Antibody swaps against a response regulator transcription factor

The target is a response regulator transcription factor from the Terrabacteria group: MSQKPDSEQGGRLDRLTSREREILECIVGGQSNKEIAATLLISEKTVKNHVSNILRKLELADRTQAAIYALKRGVAGRRLNE

The starting antibody Fv, with its heavy chain (HC) and light chain (LC) each numbered sequentially: VH: EVQLVQSGAEVKKPGASVKVSCKASGYNIKRHIMYWVRQAPGQGLEWIGEIFLLYDLINFNEKFKSRATLTVDTSTSTAYLELSSLRSEDTAVYYCARFLLNTYWGQGTLVTVSS VL: DIQMTQSPSSLSASVGDRVTITCKASQNVYFWLAWFQQKPGKAPKGLIRSTDILQSGVPSRFSGSGSGTDFTLTISSLQPEDFATYYCQQFGRVPITFGQGTKVEIK

In silico complex, binder last:
């Protein structure tokens, strides 16, 4: 299955709220839900709900995929850890 | 408290190399993007490149790719920019910056290239 | 490369004024836009990330808005410490690029 073009991937990023964008940055930094909750001063349950929404909106299976998706930023993402 | 402390000012001749250090404290240097940015006298900001150890990511501005090297020594929490084949137009203040989440900047390192 | 163009290049304003600075990207950068403040002889200081997320410790009189290619930094009531140069920066595509800066001066 070929990866969608960057413009289409970027369009999915537009679906994120400001809070979801903050959580996505924490995910890129490798934070656990507990760490994210502490960083943003919200409950772990709220974090879990936001993570689920992010994955759903980005059409991705897990947090690692979300982190890679966010890091690609229109570059050849295959230059990340192979 | 997050701090980025850079090495001192350097004076170099054309053709030489310079290696600027950036010691990070107050966070895990592996878990955030480190940018390198420069500012020539009286000019705006120019991105040199970035390094993000968590994902083994290194990206460069193509302008610098052939002359710049980015490394991190995790044992000392210190990032390095090395720029070779220096020219007078490389005279600038060089900054490291932690970008992901809140942004923090080093104090800057003046590199002067003159004959 | 994505060119970032700020308007105006400079402006004069009085304490208490509402100040608006715009930043236009040559291509869509979605919400991946940041704003920085820099005073002479000092390192830049982060103000806004991801279009509208205020950085920690930044006064609430600063706000960001926009999307895609058109972005705005607003200072709702200018204070004496706000006289500085302001830069936008896109981080949606490599290479990361900055606007040319907007100098805010006292009238």

Every structure and binding effect described here is predicted by computation rather than measured.

1. Q: What does HC Phe52Arg/LC Arg93Tyr do to the starting design? A: The variant is predicted to bind worse, so the start remains the running best. In CDR-H2, HC Phe52 packs against target Val28 and Leu71, whereas arginine hydrogen-bonds to the backbone of target Val75 and Ala76. In CDR-L3, LC Arg93 only grazes target Gly74, while tyrosine lies against target Arg78 and Leu80. The new contacts may not repay the lost hydrophobic packing, though neither swap is tested alone.

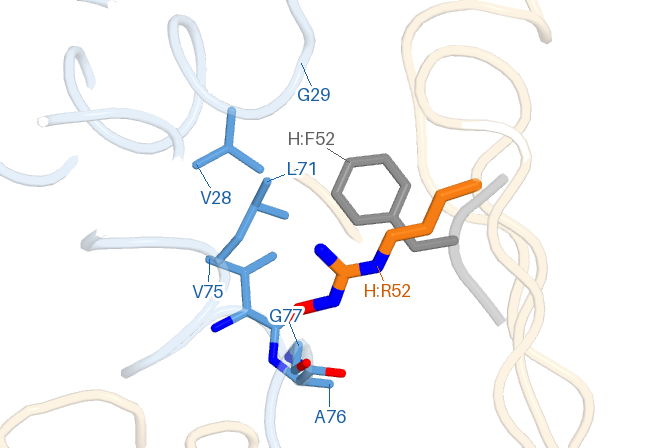
HC Phe52Arg near target Val28, Leu71, Val75 and Ala76, with the old side chain in gray, the new one in orange and target residues in blue. Only one of the repeated predictions is pictured each time, with dashes for its possible hydrogen bonds; the text follows the consensus of the predictions, so the two can differ.

2. Q: How does HC Phe52Leu/LC Tyr30Gln fare? A: Predicted binding is far worse, and the variant is dropped. It removes both the HC ring on target Val28 and Leu71 and the CDR-L1 ring on target Gly10. No reliable complex emerges to show what the replacements do. Leucine may be too small for this patch, but the LC swap could also contribute.

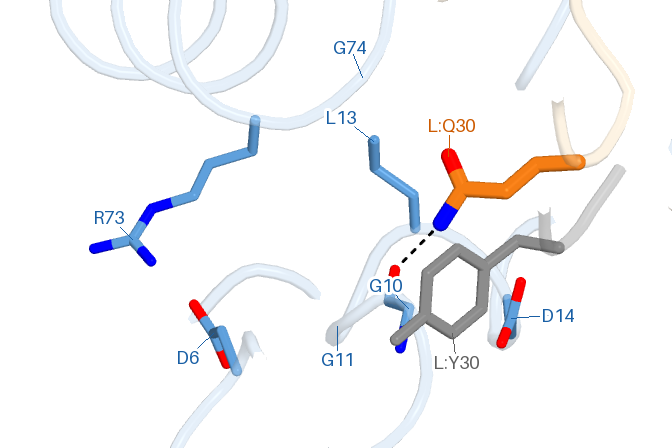
LC Tyr30Gln with target Gly10, Leu13, Asp14 and Arg73.

3. Q: What follows from HC Phe52Glu/LC Phe91Leu? A: This variant is predicted to bind far worse than the start, and its placement is uncertain. LC Phe91, in CDR-L3, only brushes target Arg73. The likelier culprit is HC Glu52, which puts a charge where a ring covers hydrophobic target Val28 and Leu71.

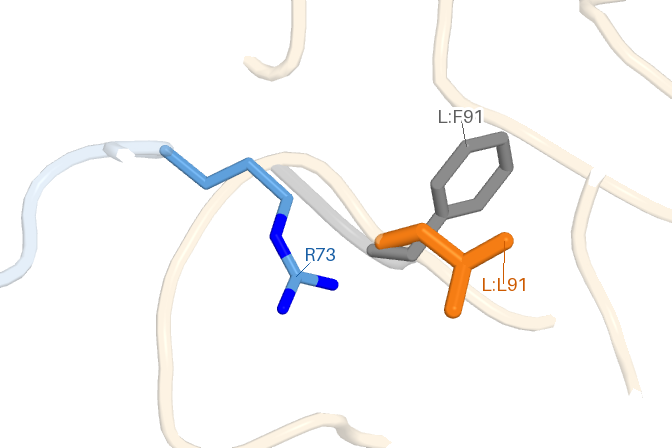
LC Phe91Leu beside target Arg73, with the variant laid onto the earlier design's pose.

4. Q: What is the effect of LC Phe91Leu/Arg93Ser in CDR-L3? A: The variant is predicted to bind better and becomes the running best. LC residue 91 trades a faint touch on target Arg73 for faint touches on Gly74, Val75 and Ala76, and LC residue 93 gives up its slight contact with target Gly74. The contacts do not explain the gain. Removing a positive charge near an arginine-rich stretch of the target might help, but the credit belongs to the pair.

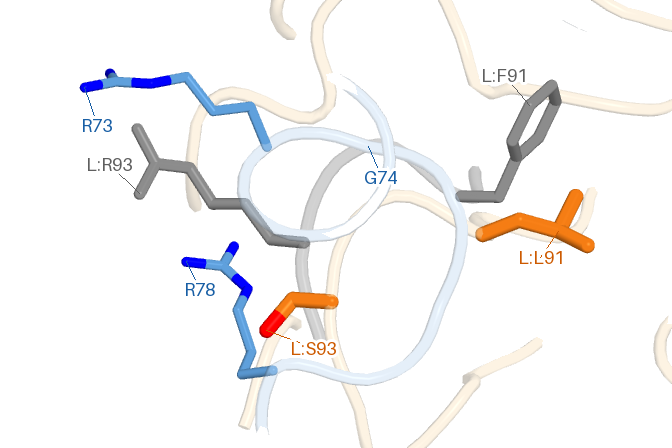
LC Phe91Leu/Arg93Ser with target Arg73, Gly74 and Arg78.

5. Q: What happens with LC Tyr30Ser/Ile96Leu? A: Predicted binding is about the same, and the running best stands. LC Tyr30, which now rests on target Gly10, Leu13 and Arg73, gives way to a serine that hydrogen-bonds to target Asp14. In CDR-L3, LC Leu96 just reaches target Arg78, where isoleucine has no lasting contact. LC Trp32 also regains packing on target Leu13, so new contacts may offset the missing ring.

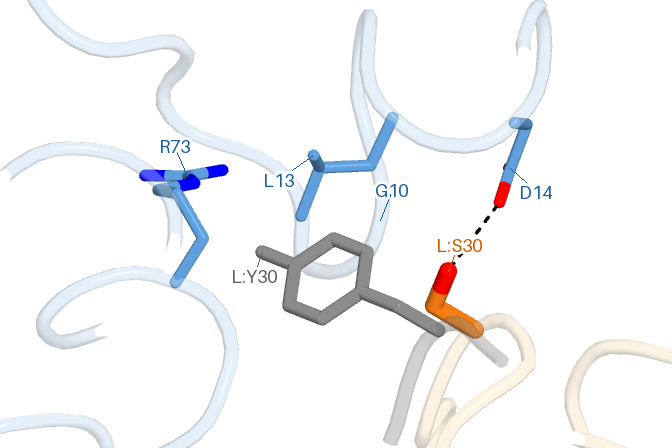
LC Tyr30Ser with target Gly10, Leu13, Asp14 and Arg73.

6. Q: How does HC Leu57Phe/LC Arg49Lys compare with the running best? A: It is predicted to bind far worse and is set aside. HC Leu57, in CDR-H2, only skims target Arg79 and Leu80, while the framework residue LC Arg49 forms salt bridges with target Glu22 and Glu25. The variant has no dependable modelled position. Lysine keeps the charge but may not span both carboxylates as arginine does, or the new HC ring may crowd the target.

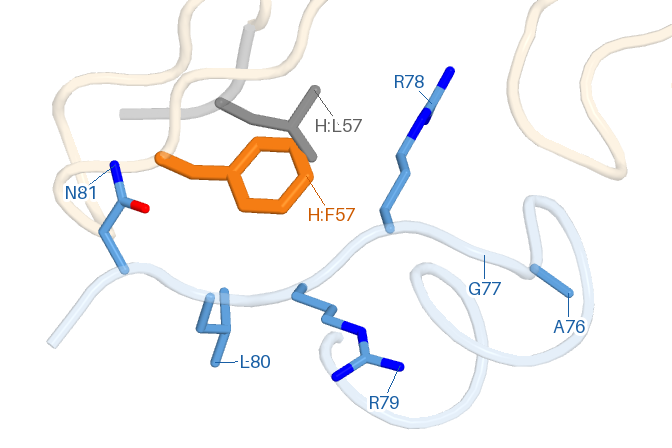
HC Leu57Phe beside the target stretch from Ala76 to Asn81.

7. Q: What does HC Asn59Gln/LC Asp52Trp do? A: The prediction is for far worse binding, so neither swap is kept. HC Asn59, in CDR-H2, lightly touches target Gly77, Arg78 and Arg79. LC Asp52, in CDR-L2, makes a salt bridge with target Arg21. The variant cannot be placed with confidence, but replacing that charge partner with a bulky neutral ring seems the more damaging change.

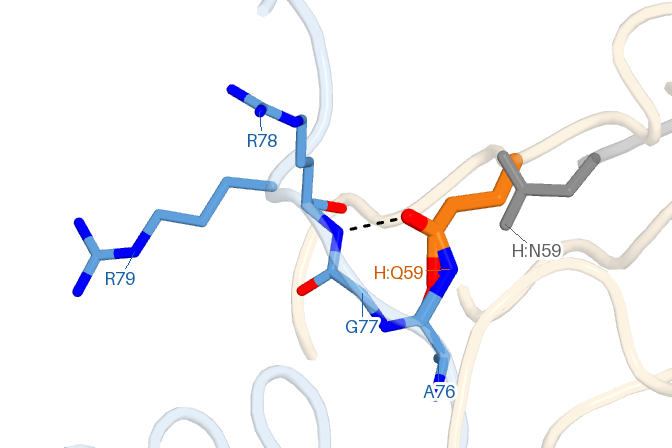
HC Asn59Gln with target Ala76, Gly77, Arg78 and Arg79.

8. Q: What comes of LC Gly92Phe in CDR-L3? A: The variant is predicted to bind worse and is not carried forward. LC Gly92 makes a backbone-to-backbone hydrogen bond with target Gly74. Phenylalanine loses that bond and packs against target Arg73 instead. Having no side chain probably lets glycine bring the two backbones together.

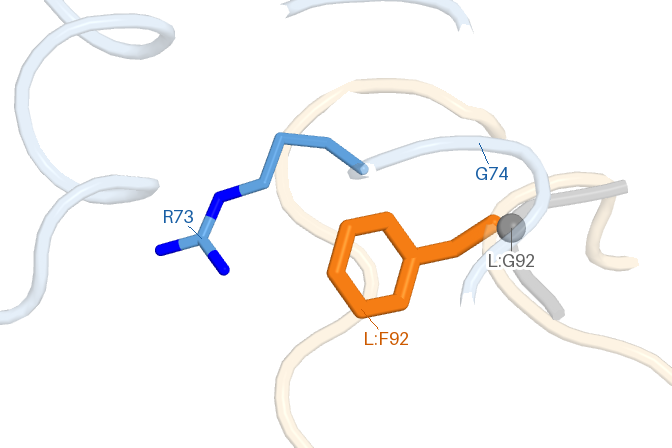
LC Gly92Phe with target Arg73 and Gly74.

9. Q: How does HC Glu50Lys/LC Ile53Met fare? A: Predicted binding is far worse, leaving the running best in place. HC Glu50, in CDR-H2, has no stable target contact, while lysine reaches target Ala76. In CDR-L2, LC Met53 keeps isoleucine's packing on target Ser18 and Glu22 and adds Arg21. Meanwhile, HC Tyr55 and Leu100 both lose their packing on target Val28. That loss, or the charge reversal near the target's arginines, could account for the drop.

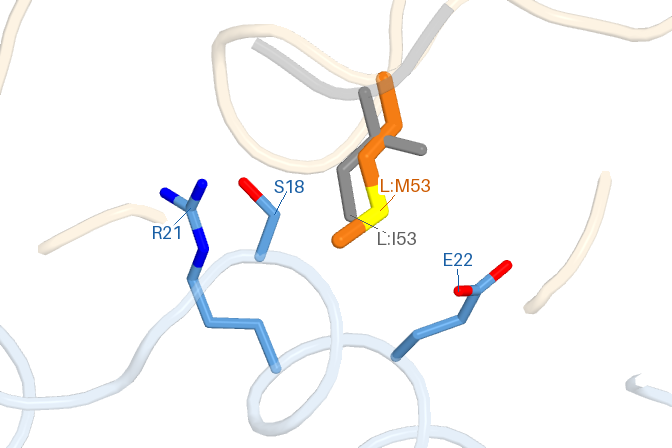
LC Ile53Met with target Ser18, Arg21 and Glu22.

10. Q: What is the effect of HC Glu50Phe/Tyr55Asp in CDR-H2? A: This pair is predicted to bind far worse and is discarded. HC Tyr55 hydrogen-bonds to the backbone of target Val28 and packs on Val28 and Leu71. A short, charged aspartate is unlikely to do both jobs. With no trustworthy structure for the variant, the share due to losing HC Glu50 is unknown.

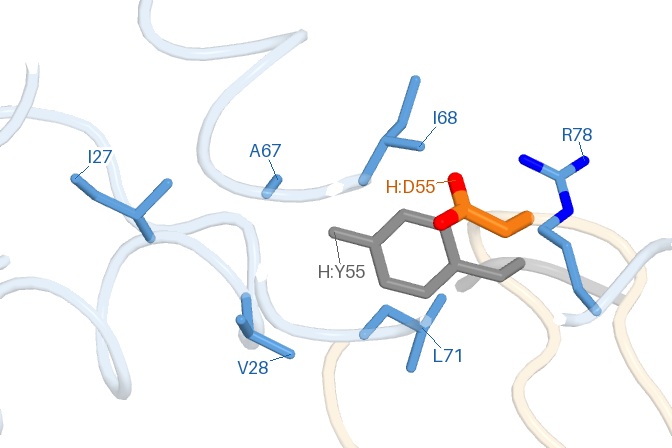
HC Tyr55Asp with target Ile27, Val28, Ala67, Leu71 and Arg78.

11. Q: What happens with HC Leu100Met in CDR-H3? A: Predicted binding is essentially unchanged, and leucine stays. Both side chains pack against target Glu25 and Val28, which suggests that either medium-sized hydrophobic residue suits the spot. Contacts added elsewhere, including a hydrogen bond from HC Asn59 to target Arg78, bring no clear benefit.

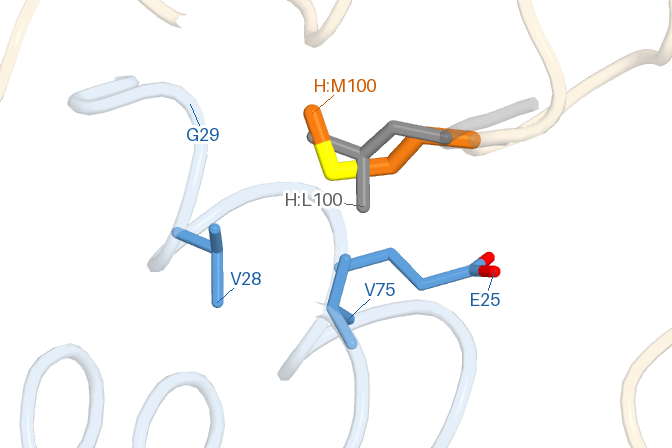
HC Leu100Met with target Glu25, Val28, Gly29 and Val75.

12. Q: What does HC His32Phe/Phe99Trp do? A: The variant is predicted to bind better and takes over as the running best. HC residue 32, in CDR-H1, has no steady target contact in either form. In CDR-H3, HC Phe99 also lacks one, but the larger tryptophan reaches target Val75 and Arg78. HC Leu101 gains a backbone hydrogen bond to target Glu25 as well. The tryptophan's reach is a plausible cause, although the swaps are not separated.

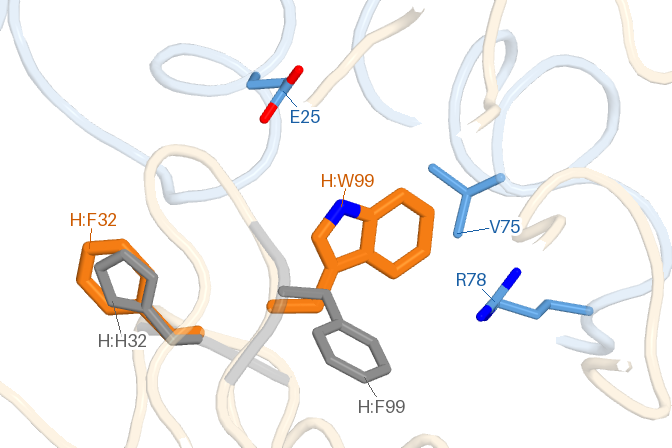
HC His32Phe/Phe99Trp with target Glu25, Val75 and Arg78.

13. Q: What follows from HC Leu100Lys in CDR-H3? A: It is predicted to bind far worse, so leucine is retained. HC Leu100 packs on target Glu25 and Val28, and with lysine the complex has no convincing arrangement. Since methionine is tolerated, the position appears to need hydrophobic packing, even with an acidic target residue beside it.

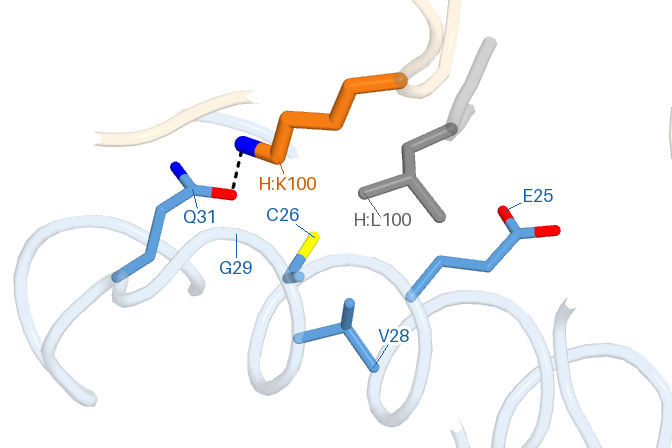
HC Leu100Lys with target Glu25, Cys26, Val28, Gly29 and Gln31.

14. Q: How does HC Ile33Phe in CDR-H1 compare? A: Predicted binding stays about level, and the swap is not adopted. HC Ile33 only grazes target Val75 and Arg78, whereas phenylalanine packs against target Leu71 and Val75. The ring fits this hydrophobic surface, but the contacts do not show why it adds no advantage.

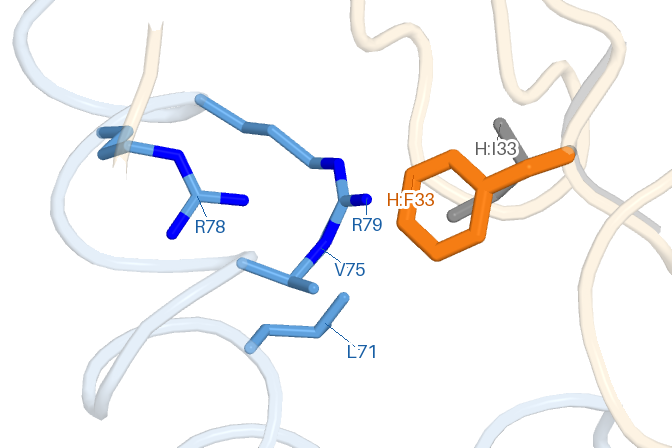
HC Ile33Phe with target Leu71, Val75, Arg78 and Arg79.

15. Q: What comes of HC Tyr55Glu/LC Ser93Asn? A: Far worse binding is predicted, and the running best holds. HC Glu55 still packs on target Leu71 but loses tyrosine's packing and hydrogen bond at target Val28. LC Asn93 lies against target Ala76, which serine only brushes. Together with the aspartate variant, this suggests that an acid is a poor replacement for HC Tyr55, though both come with a second swap.

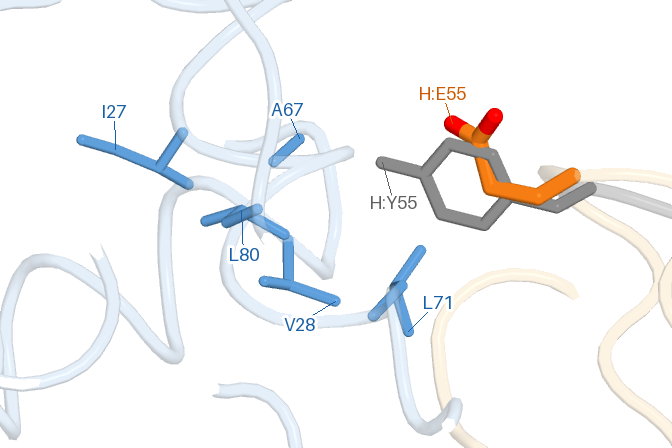
HC Tyr55Glu with target Ile27, Val28, Ala67, Leu71 and Leu80.

16. Q: What is the effect of HC Leu101Tyr in CDR-H3? A: The variant is predicted to bind worse and is left behind. The backbone hydrogen bond to target Glu25 survives, but the side chain leaves target Glu25 and Cys26 for Thr39 and Leu40. LC Trp32 also loses target Gly74, and HC Leu57 loses target Arg78. Tyrosine may be too long for the niche that leucine fills.

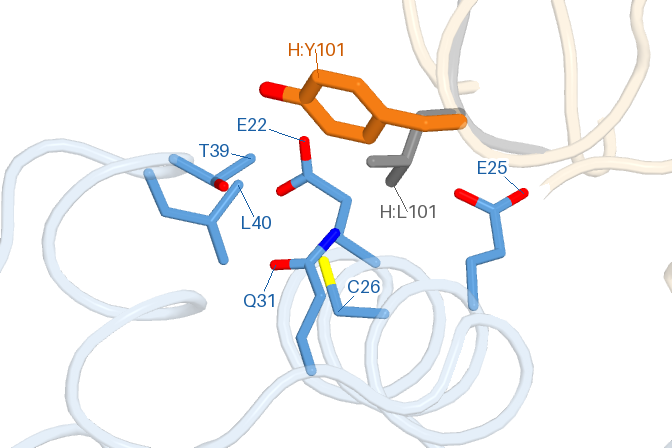
HC Leu101Tyr with target Glu25, Cys26, Thr39 and Leu40.

17. Q: What happens with HC Thr103Ile in CDR-H3? A: This variant is predicted to bind better and becomes the running best. Neither side chain keeps a contact with the target, and LC Arg49 loses its salt bridge to target Glu25. The contacts leave the gain unexplained, although an effect on the loop's shape is possible.

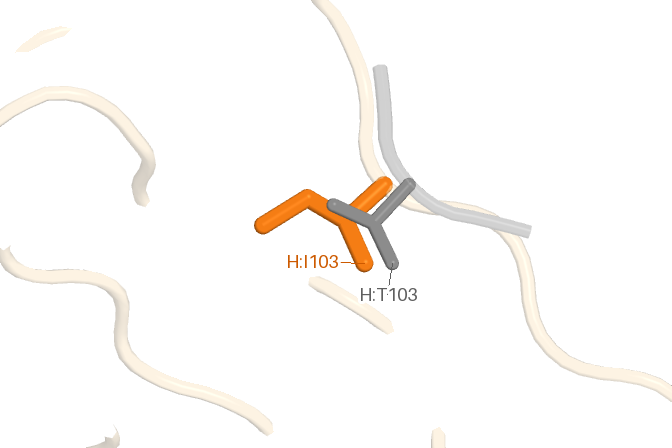
HC Thr103Ile, with no target residue close enough to be drawn.

The best design overall carries HC His32Phe/Phe99Trp/Thr103Ile and LC Phe91Leu/Arg93Ser. It is predicted to bind far better than the start, with a confidently modelled interface.

Its sequences are: VH: EVQLVQSGAEVKKPGASVKVSCKASGYNIKRFIMYWVRQAPGQGLEWIGEIFLLYDLINFNEKFKSRATLTVDTSTSTAYLELSSLRSEDTAVYYCARWLLNIYWGQGTLVTVSS VL: DIQMTQSPSSLSASVGDRVTITCKASQNVYFWLAWFQQKPGKAPKGLIRSTDILQSGVPSRFSGSGSGTDFTLTISSLQPEDFATYYCQQLGSVPITFGQGTKVEIK

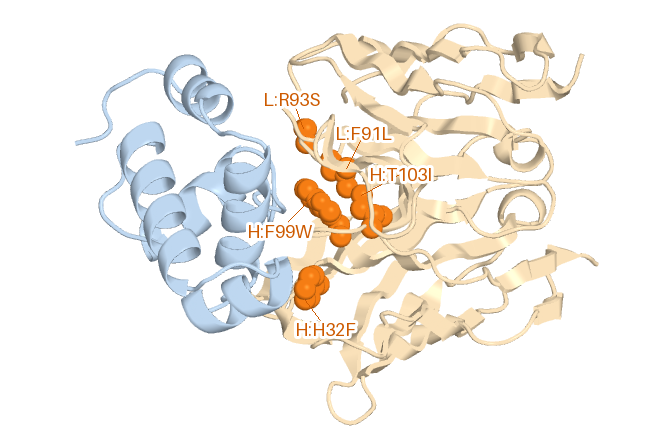
The whole final complex, with the target in pale blue, the binder in pale orange and side chains that differ from the start as orange spheres.

The predictions favor covering target Val28 and Leu71 with the aromatic HC Phe52 and Tyr55, the latter also hydrogen-bonding to the target backbone. Around target Glu25, Cys26 and Val28, they favor medium-sized hydrophobic residues: leucine or methionine at HC 100 and leucine at HC 101. Tryptophan at HC 99 reaches target Val75, and glycine is preferred to phenylalanine at LC 92.

Complementary charges surround this packing in the final model. LC Asp52 pairs with target Arg21, LC Arg49 with target Glu22, HC Glu50 with target Arg78, and HC Arg31 with target Glu35, though no variant tests any of these alone. The favored design also has leucine and serine at LC 91 and 93, phenylalanine at HC 32 and isoleucine at HC 103, for reasons the contacts leave open.

The predictions argue against lysine at HC 100 and bulky rings at HC 101 or LC 92. Less directly, since the swaps come in pairs, they argue against charged residues at HC 52 or 55 and against replacing HC Glu50, LC Arg49 or LC Asp52.